# Side-chain swaps in a nanobody against chorismate mutase

The target was chorismate mutase (UniProt Q9P4D8): MDFMKPETVLDLGNIRDALVRMEDTIIFNFIERSQFYASPSVYKVNQFPIPNFDGSFLDWLLSQHERIHSQVRRYDAPDEVPFFPNVLEKTFLPKINYPSVLASYADEINVNKEILKIYTSEIVPGIAAGSGEQEDNLGSCAMADIECLQSLSRRIHFGRFVAEAKFISEGDKIVDLIKKRDVEGIEALITNAEVEKRILDRLLEKGRAYGTDPTLKFTQHIQSKVKPEVIVKIYKDFVIPLTKKVEVDYLLRRLEDEEDDDATQKSGGYVDRFLSSGLY

The starting nanobody, numbered sequentially along its chain: QVQLVETGGGLVQPGGSLRLSCTASGFTFSDYDMEWVRQAPGKGLEWLSSIWSEGGTITYADSVKGRFTISRDNAKNTLYLQMNSLQPDDTAVYFCARIEYSSGFIEFDYWGQGTQVTVSS

Computed backbone of the complex, before any changes:
Amino acid sequence: MDFMKPETVLDLGNIRDALVRMEDTIIFNFIERSQFYASPSVYKVNQFPIPNFDGSFLDWLLSQHERIHSQVRRYDAPDEVPFFPNVLEKTFLPKINYPSVLASYADEINVNKEILKIYTSEIVPGIAAGSGEQEDNLGSCAMADIECLQSLSRRIHFGRFVAEAKFISEGDKIVDLIKKRDVEGIEALITNAEVEKRILDRLLEKGRAYGTDPTLKFTQHIQSKVKPEVIVKIYKDFVIPLTKKVEVDYLLRRLEDEEDDDATQKSGGYVDRFLSSGLY
Amino acid sequence: QVQLVETGGGLVQPGGSLRLSCTASGFTFSDYDMEWVRQAPGKGLEWLSSIWSEGGTITYADSVKGRFTISRDNAKNTLYLQMNSLQPDDTAVYFCARIEYSSGFIEFDYWGQGTQVTVSS
Repeated sequence: MDFMKPETVLDLGNIRDALVRMEDTIIFNFIERSQFYASPSVYKVNQFPIPNFDGSFLDWLLSQHERIHSQVRRYDAPDEVPFFPNVLEKTFLPKINYPSVLASYADEINVNKEILKIYTSEIVPGIAAGSGEQEDNLGSCAMADIECLQSLSRRIHFGRFVAEAKFISEGDKIVDLIKKRDVEGIEALITNAEVEKRILDRLLEKGRAYGTDPTLKFTQHIQSKVKPEVIVKIYKDFVIPLTKKVEVDYLLRRLEDEEDDDATQKSGGYVDRFLSSGLY
Repeated sequence: QVQLVETGGGLVQPGGSLRLSCTASGFTFSDYDMEWVRQAPGKGLEWLSSIWSEGGTITYADSVKGRFTISRDNAKNTLYLQMNSLQPDDTAVYFCARIEYSSGFIEFDYWGQGTQVTVSS
């Protein structure tokens, strides 16, 4: 997938491949985080004497990570969504003009505050090696947390690309629901229980495969503590519902790029932007 | 009721060609992105190619790129797969499938009974 080539971004094979790779990345990152204890001091506000900062050690480390990465254009990419938008800084590299693929408000769709809360309160306790502290590994633990959070954020916010693809394909079905602001109707339209079951079954099989691969002997020892069922539960209870929230929030506003009744605004929808961008 | 019917399979020699057809009914075919998948004996499903509802965007798996061509005729509610340079490893049941965008995933929700393609001397 090349964000400089819009035809590769809304390519269904490329979107599907990206979703599968993100799934594998999340599983790997959970295995790496499972090497550490829960270490609640990492997440406790003002546990450490960080100068001029009010927050947790993780909050500080992630915010500095994002500030530095913004200077090298990381958050200029359409698929990157920051946890701390207020710390981003101007890039000192030449600007990249990514073709417009998503709706103009796509960057406002941000559930990272919810992701961070769920990660620290629900996910960490479910995957950690134990419930105690590991004071000699706090930095390494927090770096593993950053990898988990960033991969979760990318996967969940990729729902914006799936929602845009659905709108292009089935827009006529969705437009009436958007005009009525029918949140439950939109959620029902984007939900397929049989598809979800197949995906959860695939996750269960992946979790078993990672636990039985002899070339991953280190992860086999740790994986006895990260059961495949925990990975499935995290997807079912958090990743899938948050992705649907992103899709609903994206779709509810999708007609904002198309003004009422004017012929030019009838042509201003995603299909017209796609055609105007030269994607054909 | 959604219905997809694949035809055009059969026995072909290595290096040969076949054209598969998929006739759709029970939905507005021109509103849906479509794909071809296959299942070789004892293997899982393999994605081959996808085509957008308006026919503009086409993608191929690396295993078939340059040999297979997907197309659609929305006036006839028909999806096609032209398969050239067929090899024994292309032996499979071929399905056309309707793409579904659900719960942050892109999967298929309906597929046909399939058509058997056998590549053998």

All structures and effects on binding were computed rather than measured, and may be mistaken.

## Aspartate in place of Trp52

In the starting nanobody, the first template, Trp52 of CDR2 lay against the target's Leu10, Leu12 and Ile168. With aspartate there, predicted affinity was essentially unchanged, and the template stayed. The mutant could not be placed reliably, so contacts offered no explanation.

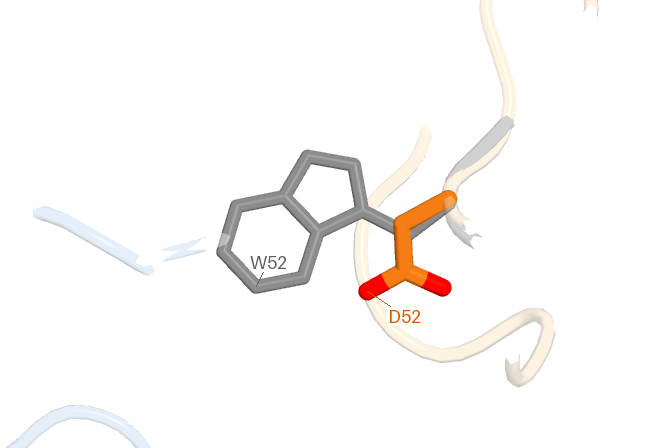
Aspartate (orange) in place of Trp52 (gray), with the old binder overlaid on the new pose and no target residues (otherwise blue) near enough to draw. Dashes in these pictures mark polar contacts in a single prediction; the text goes by what most predictions agree on, which may be fewer bonds.

## Phenylalanine in place of Trp52

This swap offered the same hydrophobic patch a smaller ring. Predicted affinity held level, so tryptophan remained. Phe52 touched the target's Leu10, Asp11, Leu12 and Lys266 but not Ile168, and gains and losses elsewhere may have cancelled out.

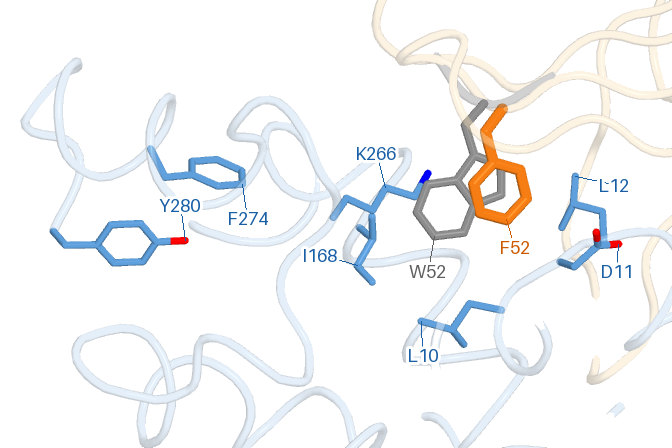
Phenylalanine in place of Trp52, with target residues including Leu10, Asp11, Leu12 and Lys266.

## Phenylalanine in place of Gly104

Gly104 in CDR3 hydrogen-bonded through its backbone to the target's Arg155 and Glu247. Phenylalanine decreased predicted affinity and was dropped. No dependable pose emerged, but a bulky ring may have kept the backbone from approaching those partners.

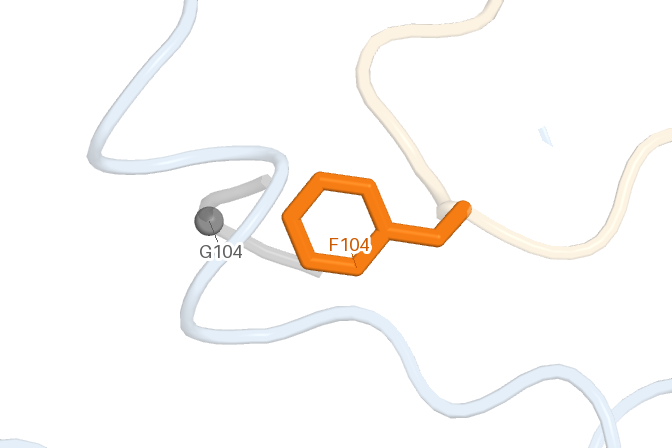
Phenylalanine in place of Gly104, old binder overlaid, with no target residue in range.

## Tyrosine in place of Trp52

Here a phenol replaced the indole beside the target's Leu10, Leu12 and Ile168. Predicted affinity increased, and this mutant became the template. Tyr52 rested against Leu12, Ile168 and Ser169 and hydrogen-bonded to the Leu10 backbone. Since phenylalanine had brought no gain, the hydroxyl probably made the difference.

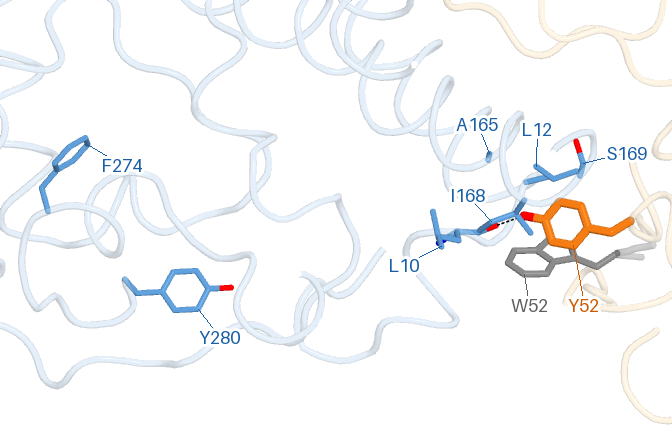
Tyrosine in place of Trp52, with the target's Leu10, Leu12, Ile168 and Ser169.

## Tyrosine in place of Asp33

Asp33 in CDR1 touched the target's Leu12 and hydrogen-bonded to its Ser169. Tyrosine caused a large decrease in predicted affinity and was discarded. The pose was uncertain, though the ring may have broken that bond and crowded a patch already occupied by the binder's Tyr52.

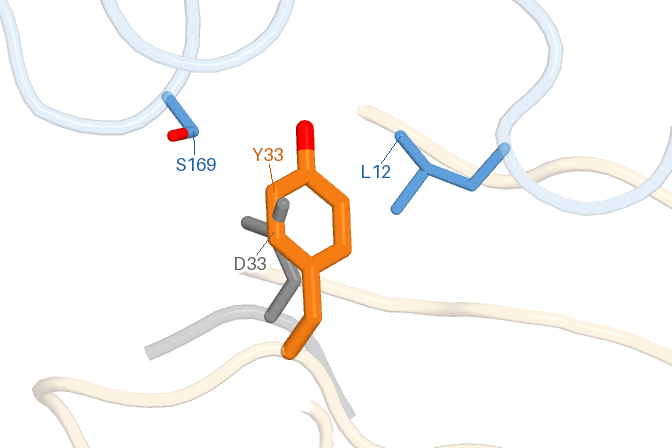
Tyrosine in place of Asp33, with the target's Leu12 and Ser169.

## Isoleucine in place of Thr59

Thr59 in CDR2 sat against the target's Asp11. With isoleucine, predicted affinity decreased sharply, so threonine stayed. There was no trustworthy pose, but exchanging a hydroxyl for hydrocarbon beside a carboxylate was plausibly costly.

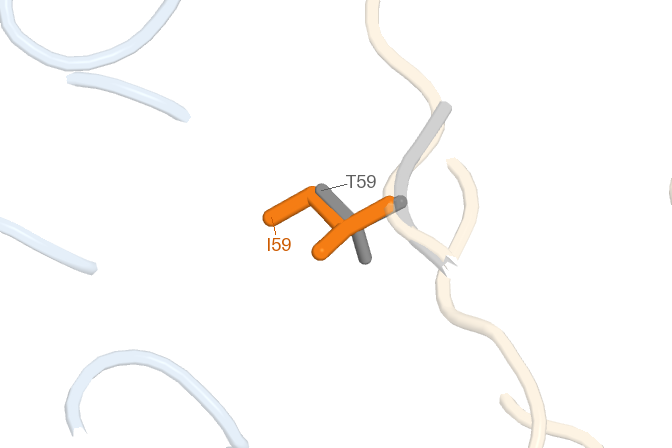
Isoleucine in place of Thr59, old binder overlaid, with no target residue in range.

## Leucine in place of Ser102, tryptophan in place of Asp109

Both swaps fell in CDR3. Ser102 hydrogen-bonded to the backbone of the target's Asn192 and touched Val195, while Asp109 only grazed the target's Asn192, Val195 and Arg198. Predicted affinity decreased greatly for the leucine and tryptophan pair, and neither was kept. The mutant lacked a reliable pose. Losing the serine's bond may have contributed, but the two effects could not be separated.

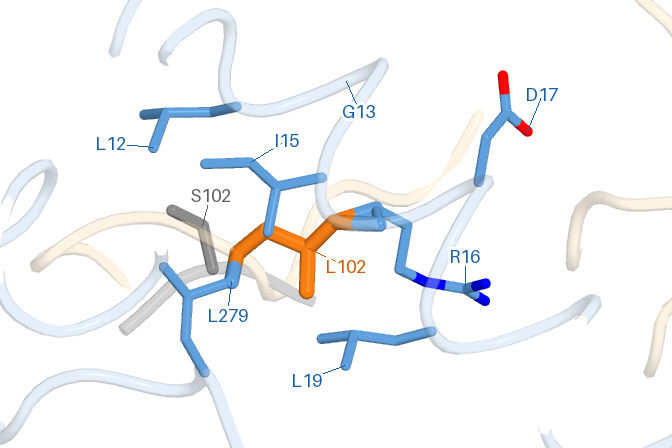
Leucine in place of Ser102, old binder overlaid, with target residues including Leu12, Ile15 and Arg16.

## Tryptophan in place of Ser102

This time Ser102, with its bond to the target's Asn192, was changed alone. Tryptophan decreased predicted affinity, and the template stood. The indole spread over the target's Ile190, Thr191, Asn192 and Val195, but the hydrogen bond vanished, as did the one from the binder's Tyr52 to Leu10. Extra surface apparently did not repay those losses.

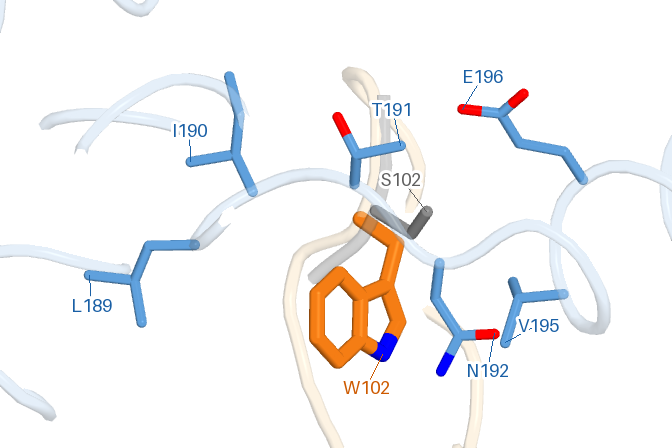
Tryptophan in place of Ser102, with the target's Ile190, Thr191, Asn192 and Val195.

## Asparagine in place of Glu35, serine in place of Gly56

Glu35 in CDR1 formed a salt bridge with the target's Arg16, whereas Gly56 in CDR2 had no consistent partner. Together, asparagine and serine produced a large increase in predicted affinity, and both entered the template.

Asn35 merely brushed the target's Leu12 and Gly13, and Ser56 made no lasting contact. New hydrogen bonds appeared elsewhere, from the binder's Trp47 to the target's Asp17 and from the binder's Ser50 to the Leu12 backbone. Meanwhile, Phe105 in CDR3 left the target's Tyr235 and Ile240. The interface seemed to have resettled in a way that outweighed the salt bridge, although neither swap could be credited alone.

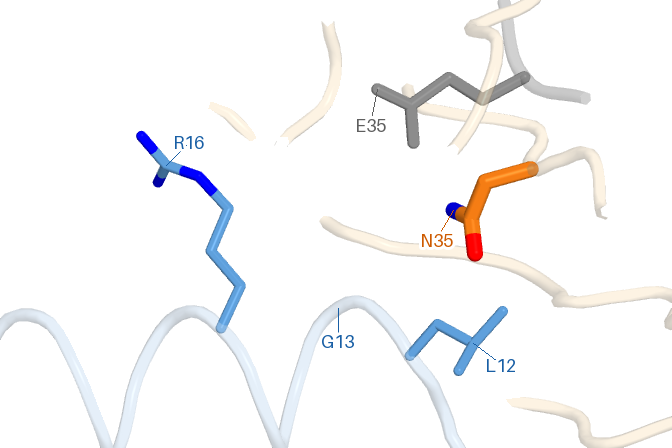
Asparagine in place of Glu35, with the target's Leu12, Gly13 and Arg16.

## Leucine in place of Phe105

Phe105 now occupied a pocket lined by the target's Arg16, Leu19, Val20, Ile199 and Arg202. Predicted affinity decreased with leucine, which was set aside. Leu105 reached Leu19, Arg155 and Ile199 but lost Arg16, Val20 and Arg202, suggesting that it filled the pocket less well than a broad, flat ring.

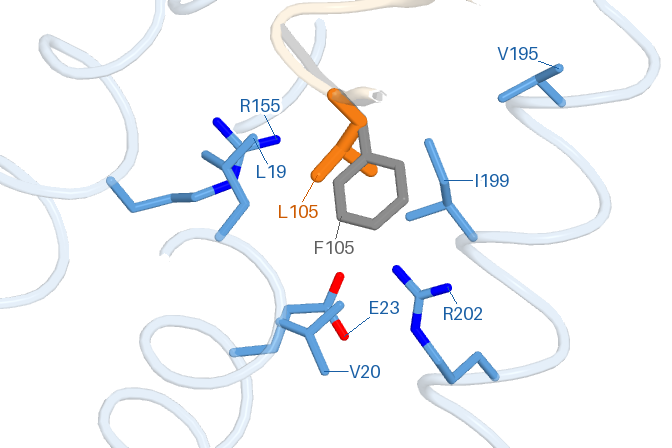
Leucine in place of Phe105, with target residues including Leu19, Arg155 and Ile199.

## Tyrosine in place of Phe105

Tyrosine added a hydroxyl to the ring in that pocket. The swap made no appreciable difference to predicted affinity and was not retained. Tyr105 hydrogen-bonded to the target's Glu23 and touched Leu19, Arg155 and Ile199. The new bond perhaps only offset lost packing against Arg16, Val20 and Arg202.

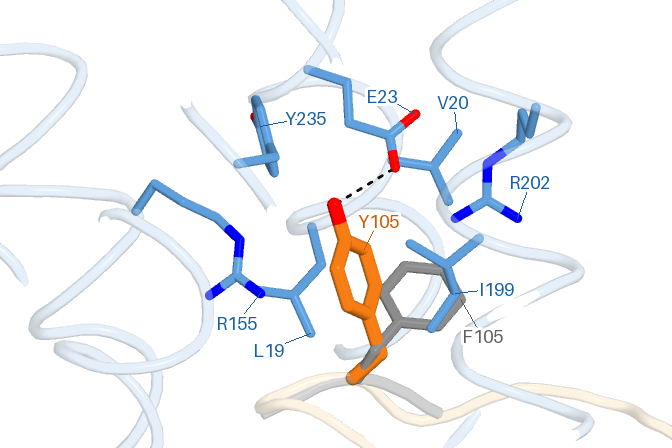
Tyrosine in place of Phe105, with the target's Leu19, Glu23, Arg155 and Ile199.

## Glycines in place of Ser56 and Thr57

In CDR2, Ser56 had no regular contact, while Thr57 leaned on the target's Ile168. Turning both into glycine decreased predicted affinity steeply, and the template was left alone. No pose was convincing. Earlier templates had tolerated Gly56, so lost threonine packing or an overly flexible run of glycines seemed plausible, though neither was isolated.

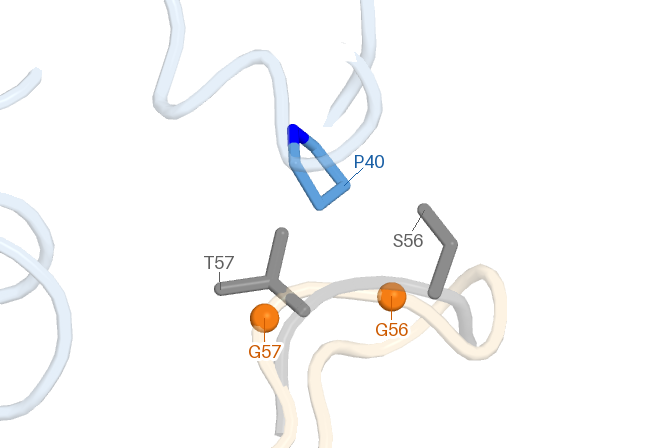
Glycines in place of Ser56 and Thr57, old binder overlaid, with the target's Pro40.

## Glycine in place of Phe105

This swap removed the ring from among the target's Leu19, Val20, Ile199 and the two arginines. A decrease in predicted affinity followed, and phenylalanine stayed. Gly105 scarcely reached Leu19, Val162 and Ile199, and the binder's Ser103 lost its hold on the target's Glu196 and Lys244. Emptying the pocket probably loosened the adjoining stretch of loop too.

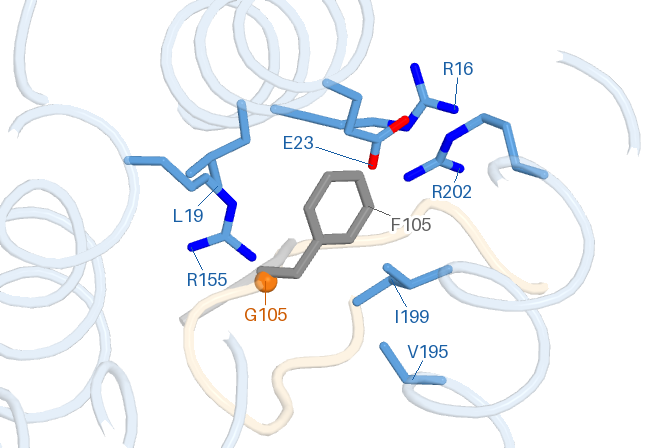
Glycine in place of Phe105, with target residues including Arg16, Leu19 and Ile199.

## Tryptophan in place of Phe105

Tryptophan put a larger ring system into the same pocket. Predicted affinity increased, and the swap was kept. Trp105 preserved the contacts with the target's Arg16, Leu19, Val20, Ile199 and Arg202 and also reached Glu23. Fuller occupancy was the likely reason, consistent with the decreases for leucine and glycine and the even trade for tyrosine.

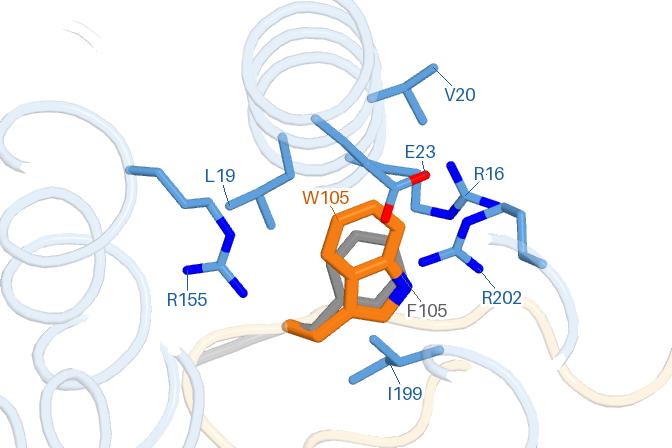
Tryptophan in place of Phe105, with the target's Arg16, Leu19, Val20, Glu23, Ile199 and Arg202.

## Asn35, Tyr52, Ser56 and Trp105 together

The best design carried these four swaps, with a confidently modelled interface and a large increase in predicted affinity over the start: QVQLVETGGGLVQPGGSLRLSCTASGFTFSDYDMNWVRQAPGKGLEWLSSIYSEGSTITYADSVKGRFTISRDNAKNTLYLQMNSLQPDDTAVYFCARIEYSSGWIEFDYWGQGTQVTVSS

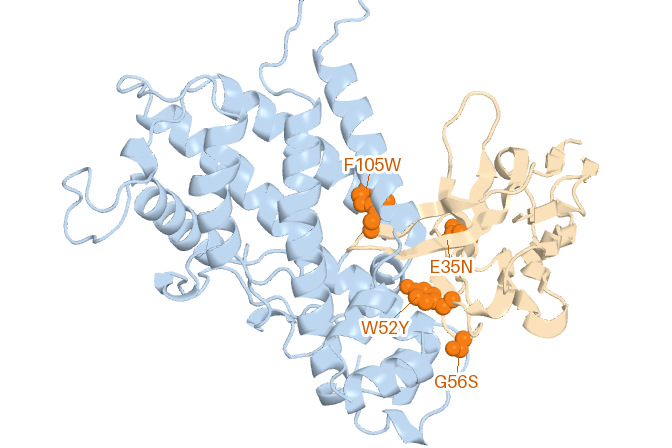
The final complex, with the target pale blue, the binder pale orange and the changed side chains as orange spheres.

The predictions favored two aromatic anchors on the binder. Tryptophan at 105 filled the pocket around the target's Leu19, Val20 and Ile199, while tyrosine at 52 covered its Leu12 and Ile168 and bonded to the Leu10 backbone. They also favored Asn35 and Ser56 as a pair, and in the final model the target's Arg16 formed a salt bridge with the binder's Glu107.

Around those anchors, the preference was for small or polar binder residues: Asp33 facing the target's Ser169, Thr59 beside Asp11, Ser102 at the Asn192 backbone, and Gly104 against Arg155 and Glu247. The predictions argued against bulky or greasy replacements at those positions, a smaller side chain at 105, and paired glycines at 56 and 57.